The site on YhcF, a GntR-family transcriptional regulator from Microbacteriaceae, posed a problem of mixed chemistry. Leucine, alanine, methionine and tyrosine formed a nonpolar patch across helices and strands, bordered by arginines, a histidine and exposed backbone. A binder had to cover the patch without stripping water from polar groups that it could not pair.

Target sequence: MLITVDPGARASLADQVAAQIRHAIARGEFRNGERLPSARELAAAVDVNMHTVLRAYAQLQDDGLIELRRGRGATVLRSGNASFDRLRSLVVELREQAETLGVPLDDLYAMIKGAR

Starting nanobody (VHH): QVQLVESGGGSVQAGGSLRLSCAASGNVDSLLIEGWFRQAPGKEREGVAALNLSFDITYYADSVKGRFTVSLDNAKNTVYLQMNSLKPEDTALYYCAASDELIVDGPLSENNYRYWGQGTQVTVSA

A model of the two together, with the target as the first chain:
């Protein structure tokens, strides 16, 4: 997992870190129950303060993707991975339907962006 | 439910040391932070030290940095506050507090803590 931050970007550093970890989880880069780096380790690796990492981890816990536990740091939840498994399955089905109906990929993207 | 019991308070002379203990029982696995607070006579309760229990991150008030150390004995579900180089100004009723919510901002703010002990008296004579 490679995380880089842009201090000049509109999104806060914590939002950037959280988004990149979320994307790594969504790509299936973590097993259920896999431990994320400690806040200190990740802060050093990304060159941000520990509060930034703690805020990122708090967001991911609120999203149901990880849990924080006494003595065990941060771990990836089975329910969080499972939610992305369902999403990936739905995306596959959506693409199959679009292909069957002859819907170009750009049109499919537009339909997704406009969906209520 | 979580219960917190402080121990280790007492009287010492200036320059002495005490170690306070905060033993937790009940649903202790849910706890994410432990804090130490103190209230001197006629003053508001103030945060002294805190420990993030997931990553062992410590926080200290400026008035105690370098003199106090917080640590965890995970096997005993007990957090310690080692108080060295005690001063008469450290005389107070010391409370252990804890929360099952992550505290990113304000680890020394009492309003962020859900569970509280009854307090243990520390008296430091000149």
């Amino acid at each position: 997992m490679l995380i880089t931050v842009d201090p000049g970007a509109r999104a806060s550093l914590a939002d950037q870190v959280a988004a990149q970890i979320r994307h790594a989880i969504a790509r299936g880069e973590f097993r259920n129950g896999e431990r994320l780096p400690s806040a200190r380790e990740l802060a050093a690796a990304v060159d941000v303060n520990m509060h930034t990492v703690l805020r990122a981890y708090a967001q991911l816990q609120d999203d149901g993707l990880i849990e924080l536990r006494r003595g065990r740091g941060a771990t990836v939840l089975r329910s969080g991975n499972a939610s992305f498994d369902r999403l990936r399955s739905l995306v596959v089905e959506l693409r199959e339907q679009a292909e069957t109906l002859g819907v170009p990929l750009d049109d499919l993207y537009a339909m997704i962006k406009g969906a209520r | 439910q979580v219960q917190l019991v402080e121990s280790g308070g007492g009287s010492v002379q200036a320059g002495g040391s005490l170690r306070l203990s905060c033993a937790a029982s009940g649903n202790v696995d849910s706890l994410l932070i432990e804090g130490w607070f103190r209230q001197a006579p006629g003053k508001e309760r103030e945060g002294v030290a805190a420990l993030n229990l997931s990553f062992d991150i410590t926080y200290y008030a400026d008035s105690v940095k370098g003199r106090f150390t917080v640590s965890l004995d995970n096997a005993k579900n007990t957090v310690y506050l080692q108080m060295n180089s005690l001063k008469p100004e450290d005389t107070a009723l010391y409370y252990c507090a804890a929360s099952d919510e992550l505290i990113v901002d304000g680890p020394l703010s009492e309003n962020n803590y859900r569970y509280w002990g009854q307090g243990t008296q520390v008296t430091v004579s000149a």

All structures and outcomes here were computed, so statements about binding describe the quality of a predicted interface and rest on no experiment. Residues are numbered sequentially along each chain, not by an antibody scheme. Every mutation was in the binder, and each variant was compared with the parent sequence, the best design up to that point.

## Variant 1: Phe55→Asn and Leu102→Arg

Binder Phe55, in CDR2, sat in a pocket lined by target Ser38, Ala39, Leu54, Tyr57, Leu68 and Gly73. Binder Leu102, in CDR3, lay against target Ala58 and Leu68. The double mutation ranked far lower, and the variant could not be placed reliably on the target. Polar and charged groups probably suited this nonpolar surface poorly, although their separate effects were unknown.

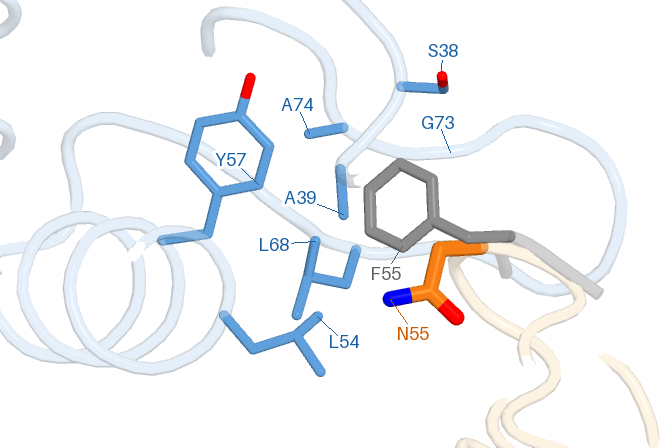
Phe55→Asn overlaid on the parent pose near target Leu54, Tyr57 and Leu68, with the old side chain gray, the new one orange and target residues blue. Each close-up shows one of several predicted models, with close polar atoms joined by dashes; some don't hold up in repeat predictions, and the text doesn't count them.

## Variant 2: Phe55→Val

This mutation put a smaller hydrocarbon in place of the ring that contacted target Leu54, Tyr57 and Leu68. The modelled interaction got weaker, and no dependable binding geometry emerged. Valine was presumably too short to fill the pocket.

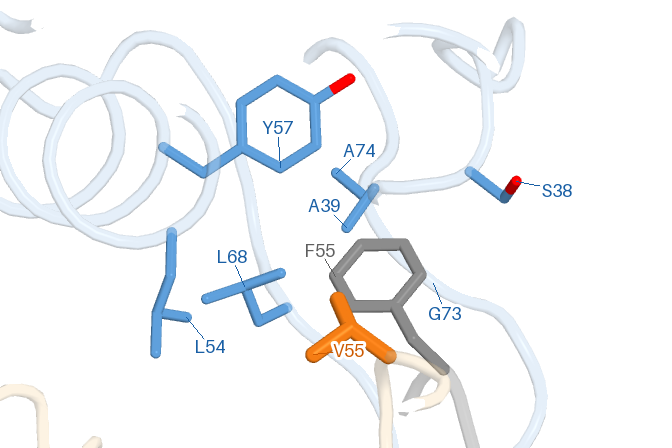
Phe55→Val among target residues including Ala39, Leu54, Tyr57 and Leu68.

## Variant 3: Asp56→Gln and Tyr59→Trp

In the binder's CDR2, Asp56 grazed target Arg40 and Tyr59 rested against target His51. Together the mutations were predicted to diminish binding sharply. The new contacts were uncertain. Losing a negative charge near an arginine or crowding the histidine with an indole could each have contributed.

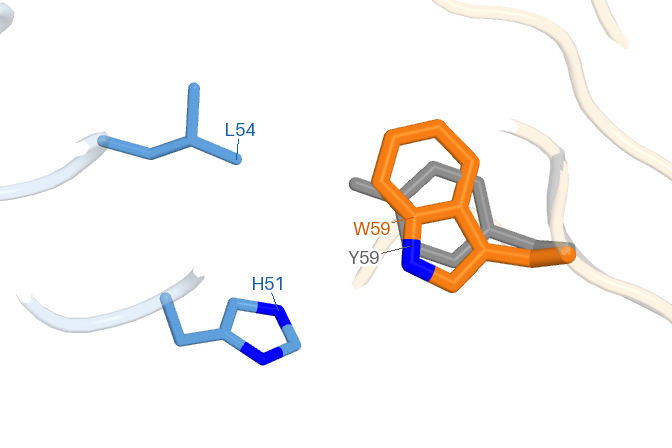
Tyr59→Trp overlaid on the parent pose beside target His51 and Leu54.

## Variant 4: Leu31→Tyr and Leu53→Asn

Binder Leu31, in CDR1, only brushed target Arg70. Binder Leu53, in CDR2, lay along that arginine and shared a backbone hydrogen bond with target Gly71. The variant was inferior by the score, with no trustworthy placement. Asparagine may have covered the arginine's hydrocarbon stem less well, but the tyrosine could also have been responsible.

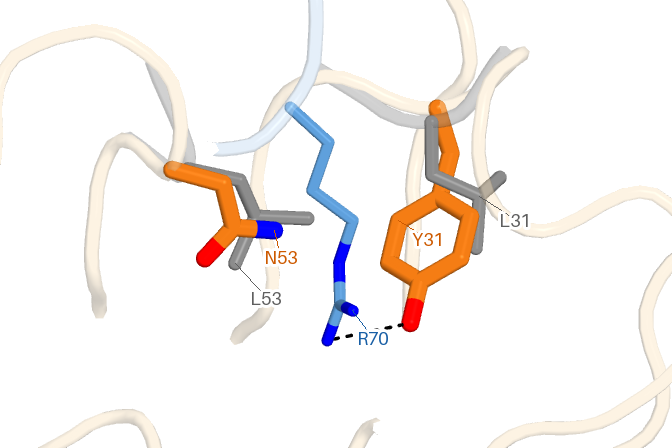
Leu53→Asn and Leu31→Tyr with target Arg70.

## Variant 5: Leu31→Lys

Here the binder leucine at the edge of target Arg70 was changed alone. The mutation was expected to reduce affinity greatly. The pose was unresolved, so repulsion between lysine and the nearby arginine remained only a plausible explanation.

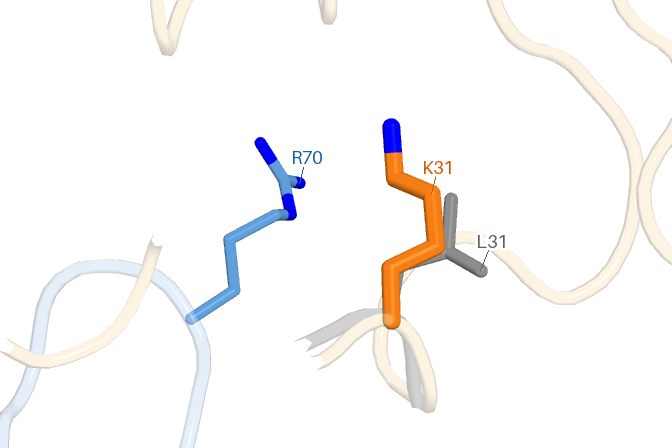
Leu31→Lys overlaid on the parent pose near target Arg70.

## Variant 6: Phe55→His

Histidine replaced the phenyl ring seated among target Ala39, Leu54, Tyr57 and Leu68. This variant ranked far lower and found no convincing orientation. A flat ring was evidently insufficient. Since valine had cost less, nonpolar character seemed to matter more here than aromaticity.

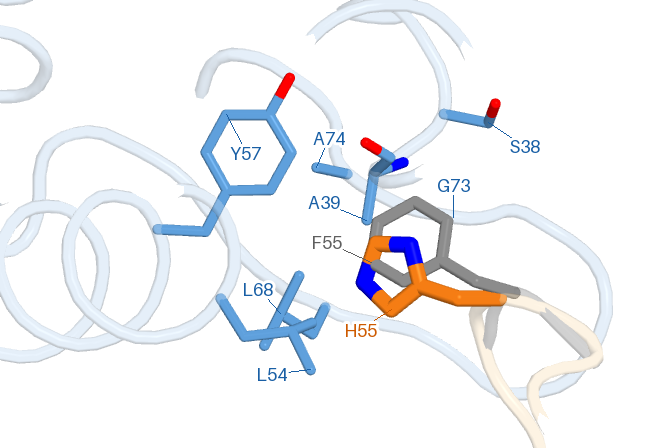
Phe55→His overlaid on the parent pose among target Ala39, Leu54, Tyr57 and Leu68.

## Variant 7: Asp29→Pro

Binder Asp29, in CDR1, made marginal contact with target Arg69 and Arg70. With proline there, the modelled interaction became much weaker and its geometry doubtful. Proline both removed a negative charge and restricted the backbone, and either might have mattered.

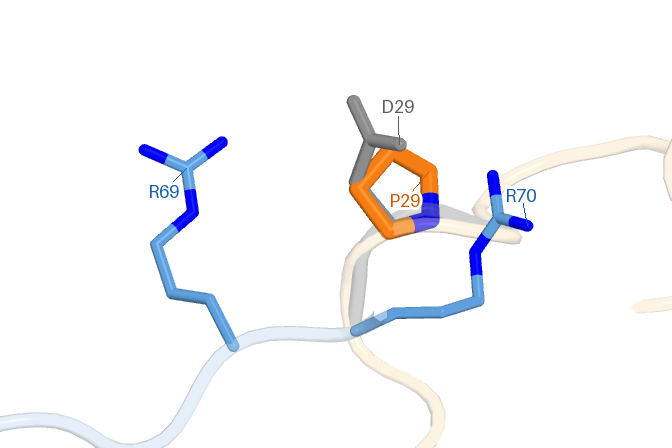
Asp29→Pro overlaid on the parent pose near target Arg69 and Arg70.

## Variant 8: Asp29→Ser

The same aspartate, on the fringe of target Arg69 and Arg70, became a small, neutral, polar residue. The result was far inferior by the score, again without a reliable pose. Because serine lacked proline's rigidity, the shared loss of charge was the likelier cause. Electrostatic attraction can act without close contact.

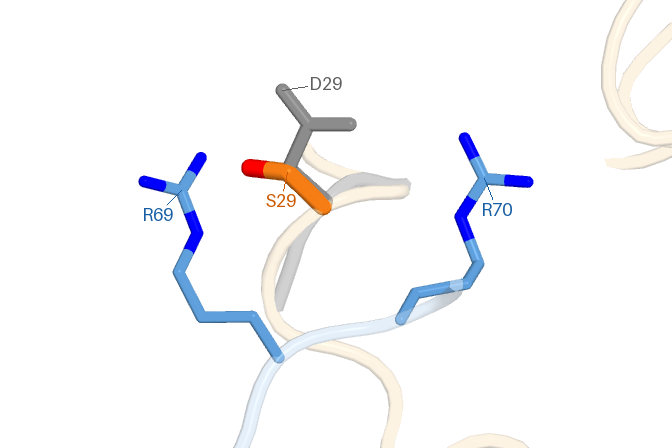
Asp29→Ser overlaid on the parent pose beside target Arg69 and Arg70.

## Variant 9: Leu32→Ile

Binder Leu32, in CDR1, leaned against target Leu68. Its isomer was predicted to diminish binding, and no contacts could be assigned with confidence. Branching closer to the backbone may have disturbed the loop's fit.

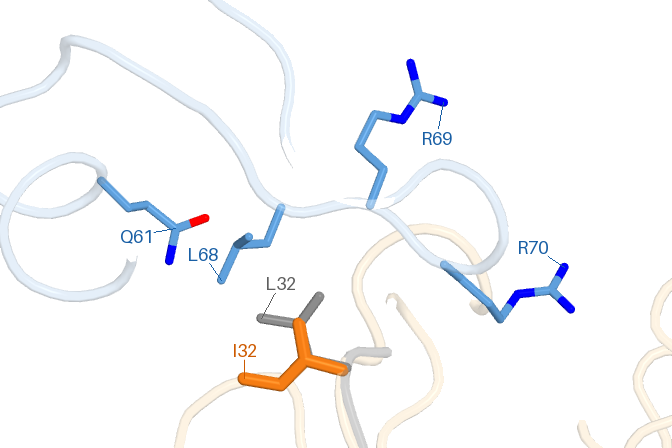
Leu32→Ile overlaid on the parent pose near target Gln61 and Leu68.

## Variant 10: Leu31→Ile and Phe55→Thr

Binder Leu31 skimmed target Arg70, while binder Phe55 occupied the pocket beside target Tyr57. Replacing both gave a much lower ranking and an ill-defined complex. A small polar residue in the pocket was the likely liability, though isoleucine's share was not isolated.

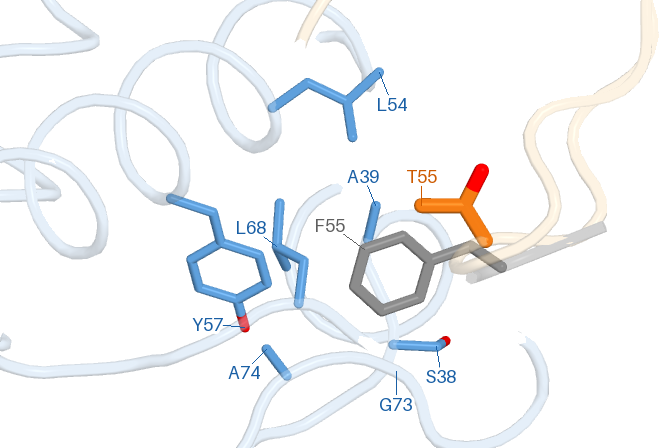
Phe55→Thr overlaid on the parent pose among target Leu54, Tyr57 and Leu68.

## Variant 11: Phe55→Gln and Tyr59→Lys

These mutations removed the CDR2 rings that met the target's nonpolar pocket and its His51. A large reduction in affinity was expected, and the binder's position was uncertain. Glutamine probably matched the pocket poorly, and lysine added positive charge facing an arginine-rich site, but their effects could not be separated.

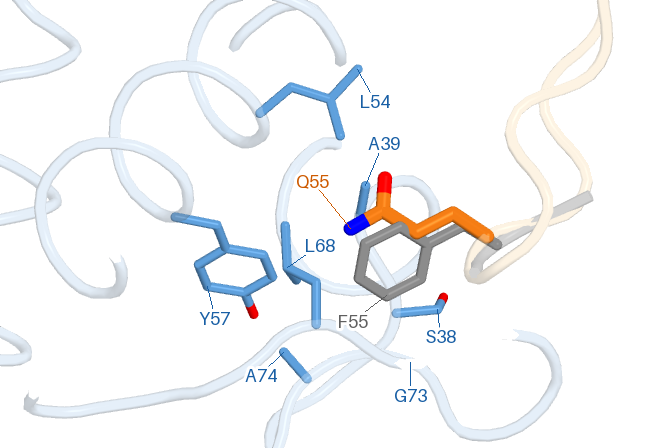
Phe55→Gln overlaid on the parent pose among target Ser38, Leu54, Tyr57 and Leu68.

## Variant 12: Leu32→Trp

A large indole replaced the binder leucine touching target Leu68. The modelled interaction got much weaker, with no credible pose. Taken with the isoleucine result, this suggested a position sensitive to shape, where rigid bulk was hard to accommodate.

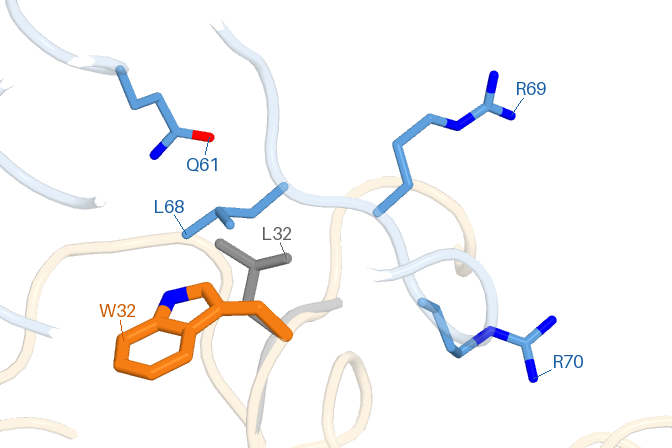
Leu32→Trp overlaid on the parent pose near target Gln61, Leu68, Arg69 and Arg70.

## Variant 13: Leu102→Pro and Asp105→Asn

In the binder's CDR3, Leu102 contacted target Ala58 and Leu68, and Asp105 formed a salt bridge with target Arg55. The variant ranked lower, leaving the starting design as the parent sequence. Its geometry was unsettled. Neutral asparagine could not retain the salt bridge and proline might have reshaped the loop, so either could explain the decline.

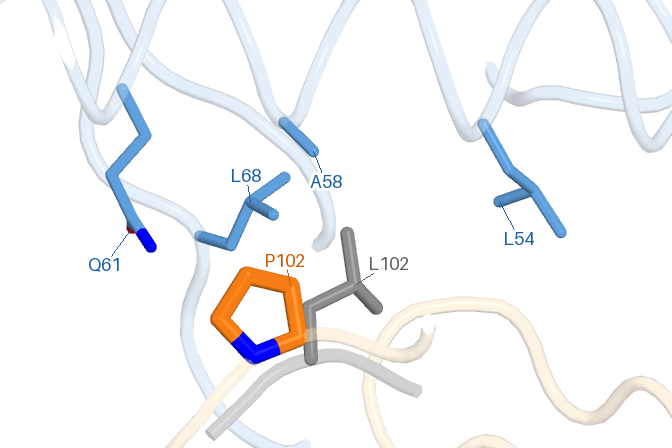
Leu102→Pro with target Leu54, Ala58, Gln61 and Leu68.

## Variant 14: Ser54→Val

Binder Ser54, in CDR2, hydrogen-bonded to the backbone of target Arg69, and its own backbone paired with that of target Gly73. Valine was expected to enhance affinity, and this variant became the parent sequence.

In place of those bonds, binder Val54 nestled against target Leu68, Arg69 and Gly73. Elsewhere, binder Leu53 lost its backbone bond to target Gly71, and binder Leu102 lost contact with target Ala58. Burying nonpolar surface apparently outweighed these losses, perhaps because interfacial hydrogen bonds largely replace bonds already made to water.

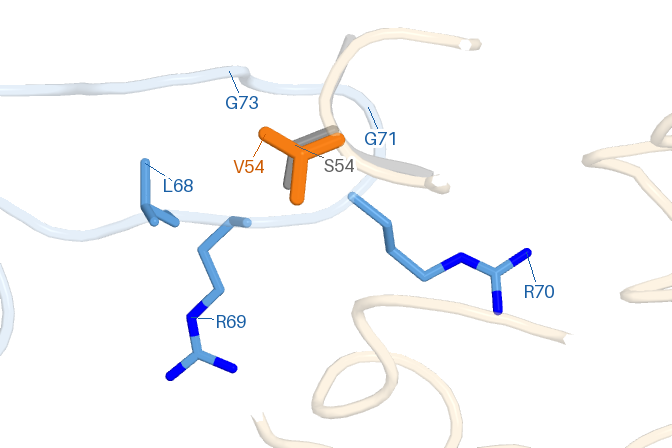
Ser54→Val with target Leu68, Arg69, Arg70, Gly71 and Gly73.

## Variant 15: Leu32→Lys and Leu102→Phe

In the new parent sequence, both binder leucines rested on target Leu68. The pair of mutations was predicted to boost binding strongly, and both were carried forward with Val54.

Binder Phe102 spread across target Leu54, Ala58 and Leu68, whereas binder Lys32 made only glancing contact with target Gln61 and Leu68. The backbone bond between binder Leu53 and target Gly71 returned, and target His51 gained hydrogen bonds with binder Asp105 and the backbone of binder Val104. The broader ring may have covered the patch better and settled CDR3, while flexible lysine made room. Neither mutation was tested alone, so the gain belonged to the pair.

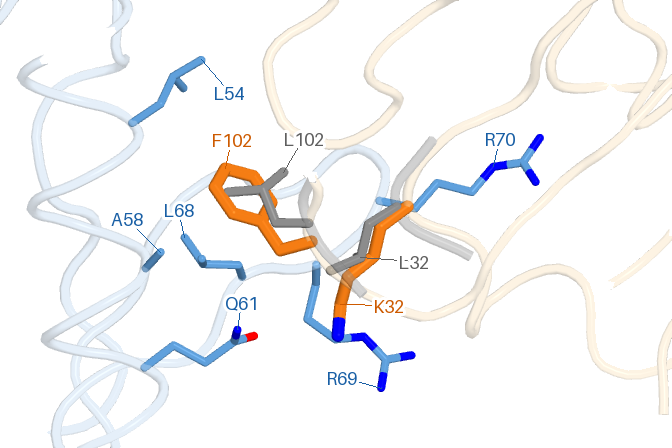
Leu102→Phe and Leu32→Lys with target residues including Leu54, Ala58, Gln61 and Leu68.

## Variant 16: Leu53→Phe

Binder Leu53 lay against target Arg70 and was bonded through its backbone to target Gly71. Phenylalanine left the ranking essentially unchanged, and the parent sequence was retained. The new residue kept the same interactions, suggesting that leucine already covered the arginine adequately.

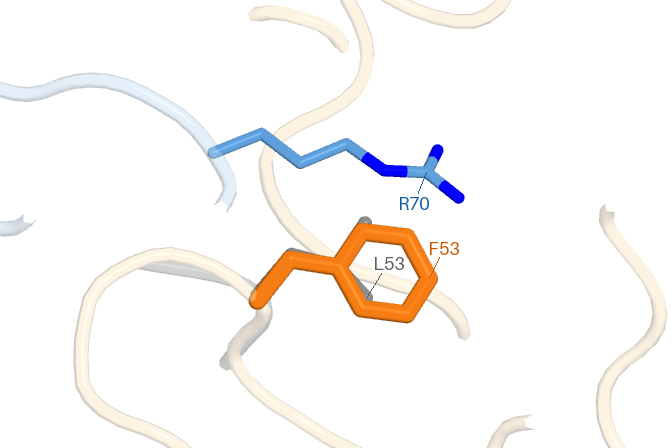
Leu53→Phe beside target Arg70.

## Variant 17: Leu53→Trp and Phe102→Met

Binder Leu53 engaged target Arg70 and Gly71, and binder Phe102 spanned target Leu54, Ala58 and Leu68. By the score, the double mutant was far inferior and was not kept.

Binder Trp53 still met target Arg70 but lost the bond to Gly71, and binder Met102 reached target Ala58 and Leu68 but not Leu54. Target His51 lost its hydrogen bonds to binder Val104 and Asp105. Target Arg70 exchanged its bond to the backbone of binder Val28 for a salt bridge with binder Asp29 and a hydrogen bond with framework Asn77, while binder Lys32 settled against target Leu68. These gains apparently did not offset the poorer seating of CDR2 and CDR3, to which either mutation could have contributed.

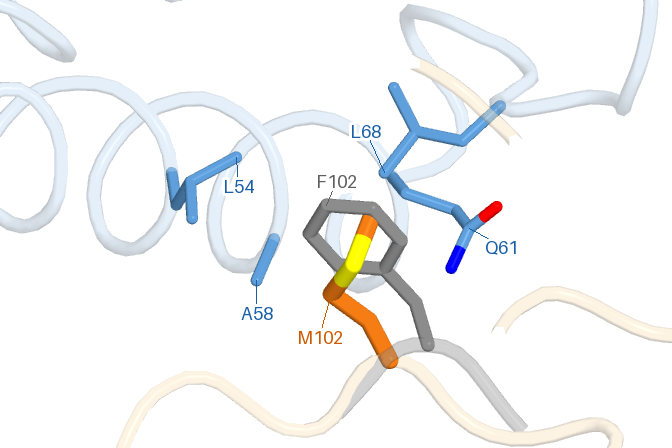
Phe102→Met with target Leu54, Ala58, Gln61 and Leu68.

## The resulting design

Variant 15 was the best overall. It carried Leu32→Lys, Ser54→Val and Leu102→Phe, ranked far higher than the start, and had a confidently predicted interface.

Final sequence: QVQLVESGGGSVQAGGSLRLSCAASGNVDSLKIEGWFRQAPGKEREGVAALNLVFDITYYADSVKGRFTVSLDNAKNTVYLQMNSLKPEDTALYYCAASDEFIVDGPLSENNYRYWGQGTQVTVSA

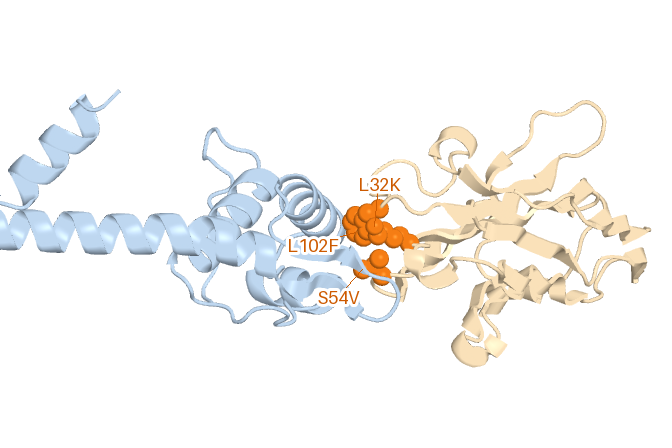
The final complex, with the target pale blue, the binder pale orange and the side chains that differ from the start as orange spheres.

## What the target wanted

The predictions favored a nonpolar core over target Leu54, Tyr57, Ala58 and Leu68. The binder supplied it with phenylalanine at 55, valine at 54, and phenylalanine at 102, the last in combination with lysine at 32. Binder Ile57 and Val104, never varied, extended the coverage toward target Met50 and His51.

Around that core, the predictions favored partners for the target's polar rim. Binder Asp105 paired with target Arg55 and His51, and binder Asp29 was worth keeping despite its slight contact with target Arg69 and Arg70. Target Arg70 was held by the backbone of binder Val28, by framework Asn74, and by leucine or phenylalanine at binder position 53.

The predictions disfavored smaller or polar residues at binder position 55, loss of the acid at 29, lysine at 31, and isoleucine or tryptophan at 32. Arginine, proline or methionine at 102, asparagine or tryptophan at 53, and replacements of binder Asp56, Tyr59 or Asp105 appeared only in lower-ranking pairs, so the case for avoiding them was less certain.